Side-chain edits in a nanobody designed against the acyl-CoA thioesterase YciA

A lone histidine lies among the strand residues of the site considered here on YciA, an acyl-CoA thioesterase from Pseudomonadota. The strands mix hydrophobic and charged side chains, and a loop near the N terminus extends the site. All structures and binding outcomes in this document come from computation, and none is measured.

Target sequence: MPDTESDQYDFLGPRELTYRVVAMPSDTNAAGDIFGGWLMSQIDIAGSVLAIREARGRVATVAVKELRFLAPIRVGDLVTCYSQVIAIGNTSITVHVEAEAARQRSHDIGDQDLVADAMLVYVALDEQGRPRPVHSS

Starting binder, a 119-residue nanobody: EVQLVESGGGLVQPGGSLTLSCAASGFSISRLFMAWYRQAPGKKRELVAGISSSGSTIYMDSVKGRFTISRDNAKNSVYLQMNSLRAEDTAVYYCATILDAGSEPKLVWGQGTLVTVSS

Numbering runs sequentially along each chain. At the start, binder Phe33 rests against that histidine, target His96, while CDR2 reaches the target's strands and CDR3 meets its N-terminal loop. Each mutant is made from, and compared with, the best binder so far, called the template.

Mutant 1. The edits are p.Ser53Gly in CDR2 and p.Ile98Arg in CDR3. The serine hydrogen-bonds to target Glu98, and the isoleucine lies against target Leu12, Gly13 and Pro14. For predicted binding, the pair is beneficial, and both enter the template. Gly53 makes no lasting contact, whereas Arg98 keeps the loop packing and adds a hydrogen bond to the target's Leu12 backbone. Binder Ser54 also gains a bond to target Arg68. These bonds may explain the improvement, but neither edit can be credited alone.

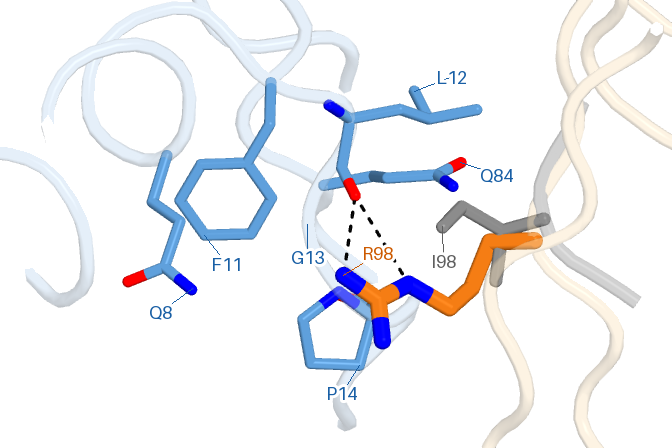
Edit p.Ile98Arg, with the old side chain gray, the new one orange and target residues, including Leu12, Gly13 and Pro14, blue. In every panel, a dashed line is a polar contact in that particular model; only those that persist from model to model count as bonds in the text.

Mutant 2. In CDR2, p.Ser52Tyr enlarges a residue that touches target His96. This binder is predicted to underperform the template and is set aside. The tyrosine reaches target His96 and Met119, but the binder shifts, and its Phe33 loses target Ile86 and Met119. The new ring may compete with Phe33 for the same surface.

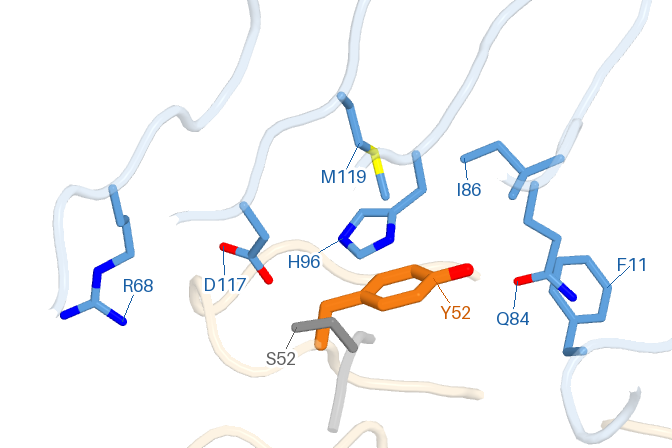
Edit p.Ser52Tyr with target Ile86, His96 and Met119.

Mutant 3. Here p.Phe33Tyr in CDR1 accompanies p.Ser54Gln in CDR2. The phenylalanine contacts target Leu12, Ile86 and Met119, and the serine hydrogen-bonds to target Arg68 and Asp117. The computed effect on binding is unfavorable, and neither edit is kept. In a shifted pose, Tyr33 bonds to target His96 but leaves Met119, while Gln54 trades the serine's bonds for contact with target Glu98. Either loss could be responsible.

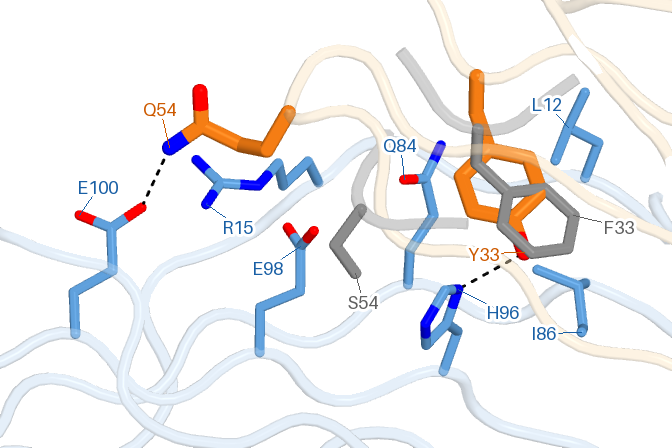
Edits p.Phe33Tyr and p.Ser54Gln with target Leu12, Ile86, His96 and Glu98.

Mutant 4. The CDR3 edit p.Lys106Pro replaces a lysine with no persistent target contact. With it, the binder ranks above the template in predicted binding and takes its place. The proline makes no steady contact either, although binder Asp100 gains a salt bridge to target Arg15. Proline restricts the backbone and may favor a suitable CDR3 shape, which the contacts alone cannot establish.

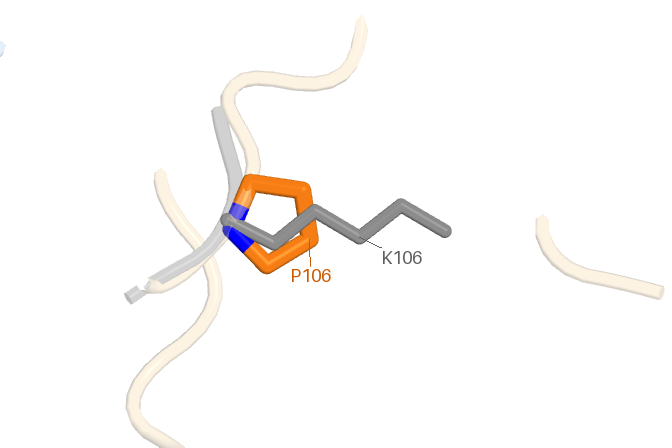
Edit p.Lys106Pro, with no target residue near enough to draw.

Mutant 5. In CDR3, p.Leu107Glu puts an acid in place of a leucine that rests on target Leu12. By the model's reckoning, this is a far weaker binder than the template, and it is dropped. The mutant cannot be placed reliably on the target, so its contacts are unknown. A plausible cause is the cost of stripping water from a carboxylate beside hydrophobic loop residues.

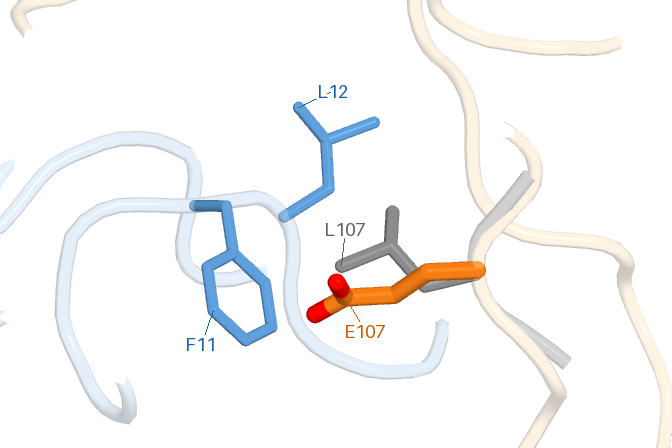
Edit p.Leu107Glu, laid onto the template's pose, with target Phe11 and Leu12.

Mutant 6. The CDR1 edit p.Phe33Val removes the ring that touches target Leu12, Ile86, His96 and Met119. For modelled binding it is very harmful, and the template stands. Valine reaches only target Phe11 and Leu12, the pose moves, and binder Ser54 and Ser56 lose their bonds to target Arg68. Valine seems too short to span loop and strands.

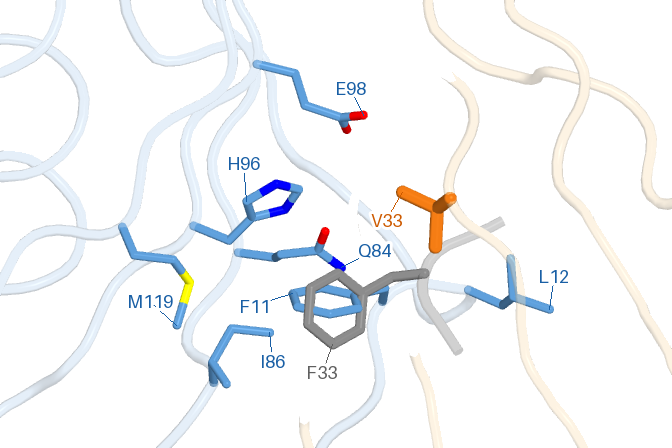
Edit p.Phe33Val with target Phe11, Leu12, Ile86, His96 and Met119.

Mutant 7. In CDR2, p.Ser56Ile replaces a serine that hydrogen-bonds to target Arg68 and Asp117. The resulting binder outperforms the template in predicted binding, and the edit is carried forward. Isoleucine lies across target Glu66, Arg68, Asp117, Ala118 and Met119. Target Arg68 loses one bond to binder Ser54 but gains one to the binder's Gly55 backbone. Even charged residues offer nonpolar stems, and covering these probably outweighs the lost hydrogen bonds.

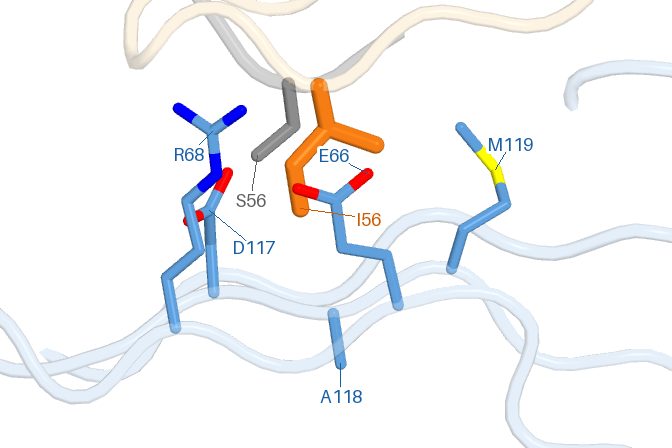
Edit p.Ser56Ile with target Glu66, Arg68, Asp117, Ala118 and Met119.

Mutant 8. The edits p.Ser54Asn and p.Ile56Val both fall in CDR2, where the serine bonds to target Arg68 and Asp117 and the isoleucine covers the patch just described. The prediction for binding is strongly unfavorable, and both are discarded. Asn54 keeps the backbone bond to target Arg68 and touches target Leu70 and Leu114, but loses the Asp117 bond. Val56 no longer reaches target Ala118. These modest changes do not fully explain so large a drop.

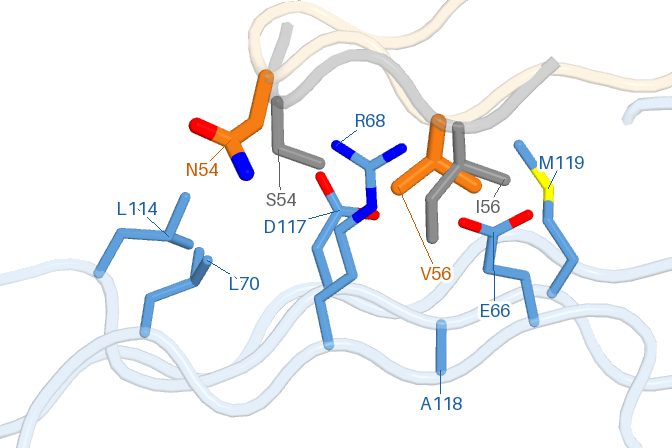
Edits p.Ile56Val and p.Ser54Asn with target Arg68, Leu70, Asp117 and Ala118.

Mutant 9. In CDR3, p.Arg98Gly removes a side chain that lines target Leu12, Gly13 and Pro14 and bonds to the Leu12 backbone. The binder is expected to rank below the template, so arginine stays. Glycine only grazes the loop, and neighboring contacts rearrange, with binder Leu99 gaining a backbone bond to target Arg15. Lost packing and a more flexible CDR3 are both plausible causes.

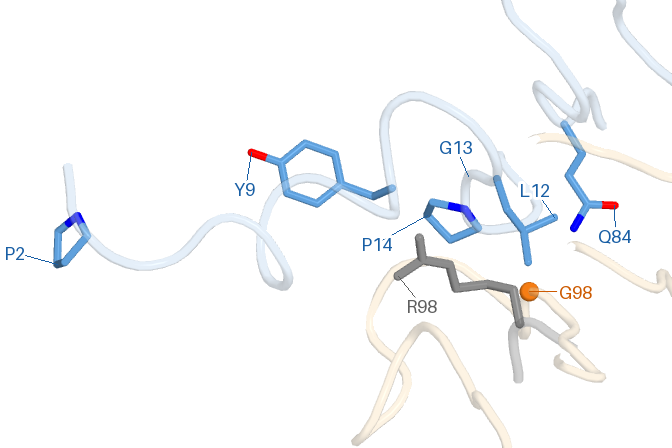
Edit p.Arg98Gly with target Leu12, Gly13, Pro14 and Gln84.

Mutant 10. The CDR3 edit p.Asp100Gln neutralizes the partner in a salt bridge with target Arg15. As modelled, this mutant is about as good a binder as the template, which is retained. Glutamine still lies against target Arg15, suggesting that the charge pair adds little or that packing can replace it.

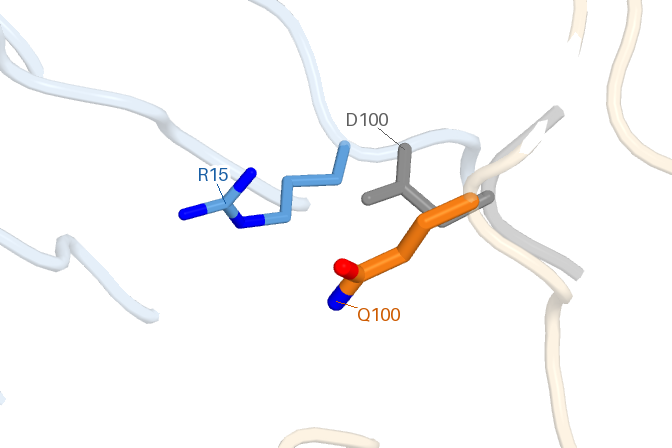
Edit p.Asp100Gln with target Arg15.

Mutant 11. In CDR2, p.Ile58Leu changes the branching of a side chain that touches target Met119. For predicted binding the edit is inconsequential, and it is not adopted. Leucine leans on target Lys65 instead, apparently exchanging one modest contact for another.

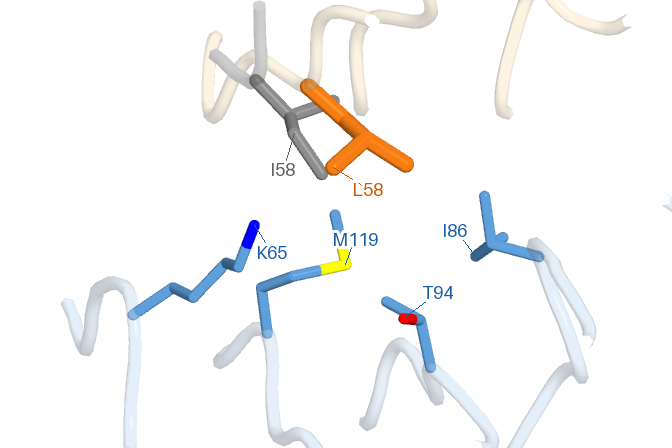
Edit p.Ile58Leu with target Lys65 and Met119.

Mutant 12. With p.Phe33Ile, an aliphatic side chain replaces the CDR1 ring that contacts target Leu12, Ile86, His96 and Met119. This binder underperforms the template in computed binding and is not kept. Like valine, isoleucine touches only target Phe11 and Leu12 in a shifted pose. Binder Arg31 also loses its salt bridge to target Glu100. Hydrophobicity without the ring's reach and flat shape appears insufficient.

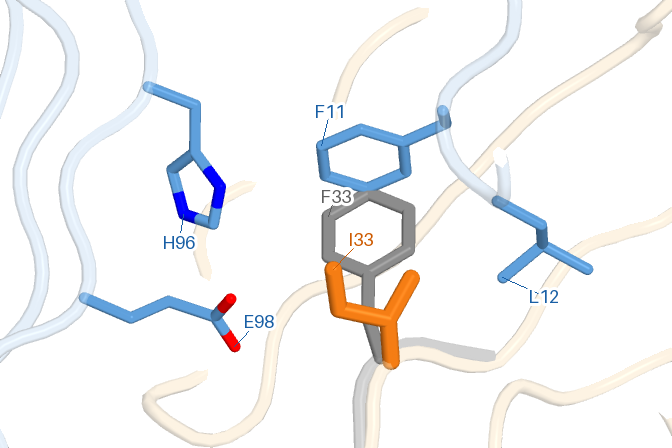
Edit p.Phe33Ile, with the template laid onto the new pose, beside target Phe11, Leu12 and His96.

Mutant 13. This mutant combines p.Arg31Trp in CDR1 with p.Ile58Glu in CDR2. The arginine forms salt bridges with target Glu98 and Glu100, close to the like charge of target Arg15, and the isoleucine touches target Met119. The predicted effect on binding is very unfavorable, leaving the template unchanged. The pose shifts, Trp31 merely brushes target Glu98, and Glu58 pairs with target Lys65. Losing the arginine's bridges may outweigh the new one, although the two edits are not separated.

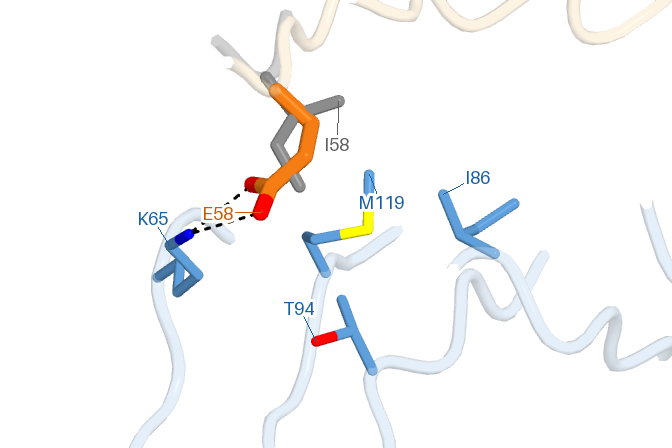
Edit p.Ile58Glu with target Lys65, Ile86, Thr94 and Met119.

Mutant 14. The CDR2 edits p.Ser52Ile and p.Ser54Asn replace two serines bonded to target Asp117. The first also touches target His96, and the second bonds through its backbone to target Arg68. The binder is predicted to rank far below the template and is rejected. Ile52 contacts target His96 and Met119, both of which binder Phe33 loses. Asn54 bonds to target Asp117 but now only rests against Arg68. Crowding of Phe33 would echo mutant 2, though the asparagine may also contribute.

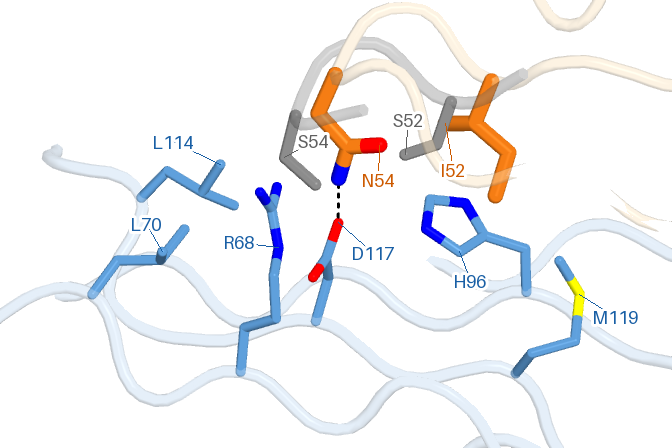
Edits p.Ser54Asn and p.Ser52Ile with target Arg68, His96, Asp117 and Met119.

Mutant 15. Here p.Ser54Asp in CDR2 joins p.Arg98Phe in CDR3. The serine bonds to target Arg68 and Asp117, and the arginine holds the target loop from Leu12 to Pro14. The model rates this a much weaker binder than the template, which remains. No dependable pose emerges, so contacts offer no explanation. Repulsion from target Asp117 and loss of the arginine's hydrogen bond are both possible.

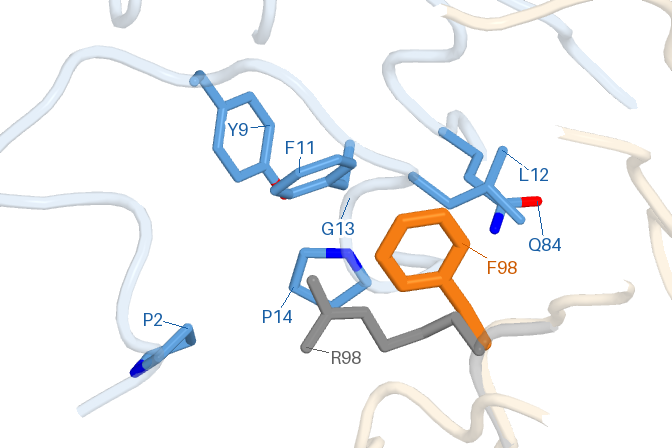
Edit p.Arg98Phe, laid onto the template's pose, with target Leu12, Gly13 and Pro14.

Mutant 16. In CDR3, p.Leu107Ile alters a leucine that, in the current template, sits against target Phe11. For expected binding it makes little difference, and leucine stays. Isoleucine only skims target Phe11 and Leu12. Set beside the glutamate of mutant 5, this suggests that nonpolar character matters more here than exact fit.

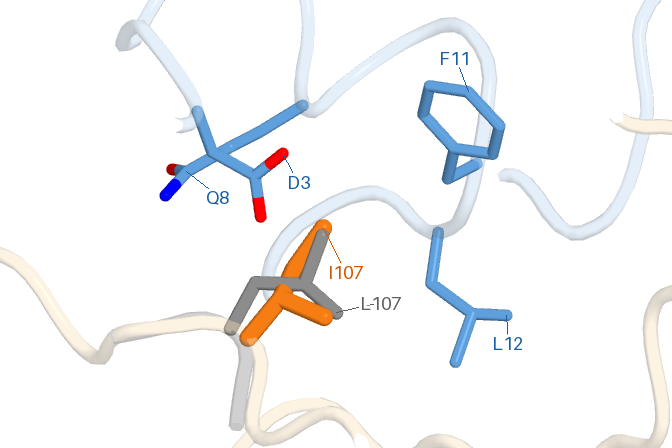
Edit p.Leu107Ile with target Phe11 and Leu12.

Mutant 17. The CDR2 edit p.Ser54Met replaces the serine bonded to target Arg68 and Asp117. This binder roughly matches the template in predicted binding and does not replace it. Methionine preserves the backbone bond to target Arg68 and lies along target Leu70, Leu114 and Asp117. That packing probably offsets the lost side-chain hydrogen bond, so size at this position is unlikely by itself to explain the earlier paired results.

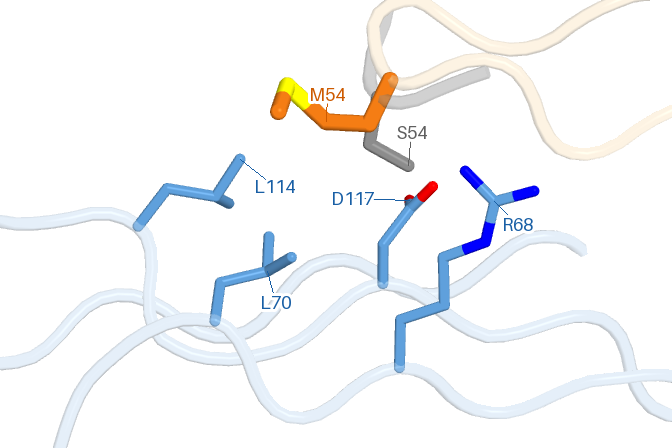
Edit p.Ser54Met with target Arg68, Leu70, Leu114 and Asp117.

Mutant 18. At the base of CDR3, p.Ala96Val enlarges a residue in marginal contact with target Leu12. The computed effect on binding is neutral, and alanine is retained. Valine scarcely reaches target Leu12 either, so its added bulk presumably buries little surface.

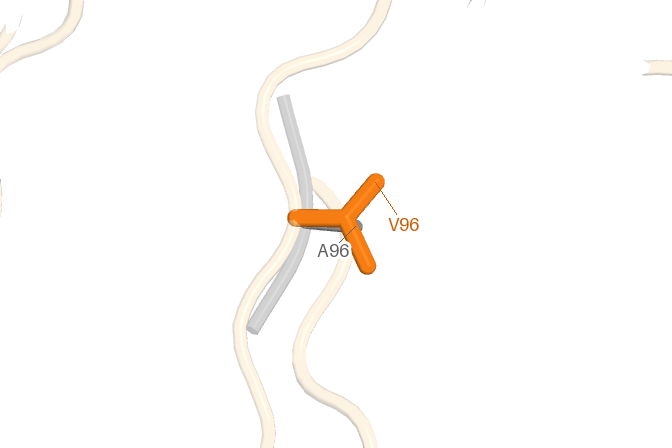
Edit p.Ala96Val, with no target residue near enough to draw.

The best design overall is mutant 7, which carries p.Ser53Gly, p.Ser56Ile, p.Ile98Arg and p.Lys106Pro. It ranks far above the starting nanobody in predicted binding, and its interface is modelled with confidence.

Final sequence: EVQLVESGGGLVQPGGSLTLSCAASGFSISRLFMAWYRQAPGKKRELVAGISGSGITIYMDSVKGRFTISRDNAKNSVYLQMNSLRAEDTAVYYCATRLDAGSEPPLVWGQGTLVTVSS

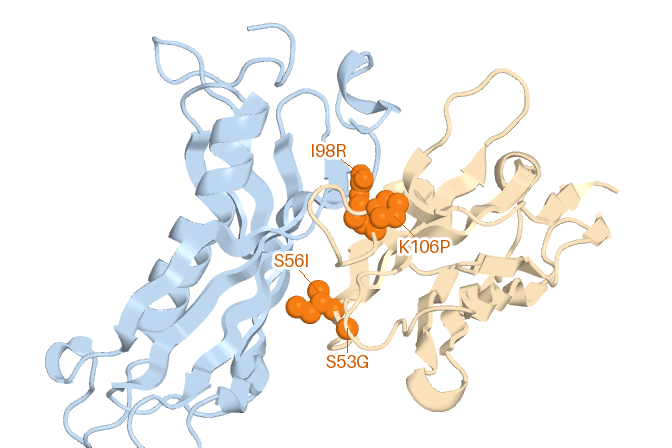
The whole final complex, with the target pale blue, the binder pale orange and side chains that differ from the start as orange spheres.

The predictions favor a binder that holds the target's N-terminal loop and strands together. Binder Phe33 links the two, spanning target Leu12, Ile86, His96 and Met119, and appears to need a small neighbor such as Ser52. On the strands, the favored binder offers hydrophobic Ile56 to the patch around target Arg68 and Ala118, and CDR2 backbone hydrogen bonds to Arg68 itself. It also keeps Arg31 facing target Glu98 and Glu100, although that arginine is never edited alone. On the loop side, the predictions favor binder Arg98 for packing and a bond to the target backbone, a nonpolar residue at 107 beside target Phe11 and Leu12, and proline at 106, perhaps for CDR3 shape.

The binder tolerates Met54, Leu58, Val96, Gln100 and Ile107 individually, without predicted gain. The predictions argue against valine or isoleucine at binder position 33, tyrosine at 52, glycine at 98 and glutamate at 107. Binder Trp31, Tyr33, Ile52, Glu58 and Phe98, and asparagine, aspartate or glutamine at 54, occur only in unfavorable pairs, so they warrant caution although their separate effects are unknown.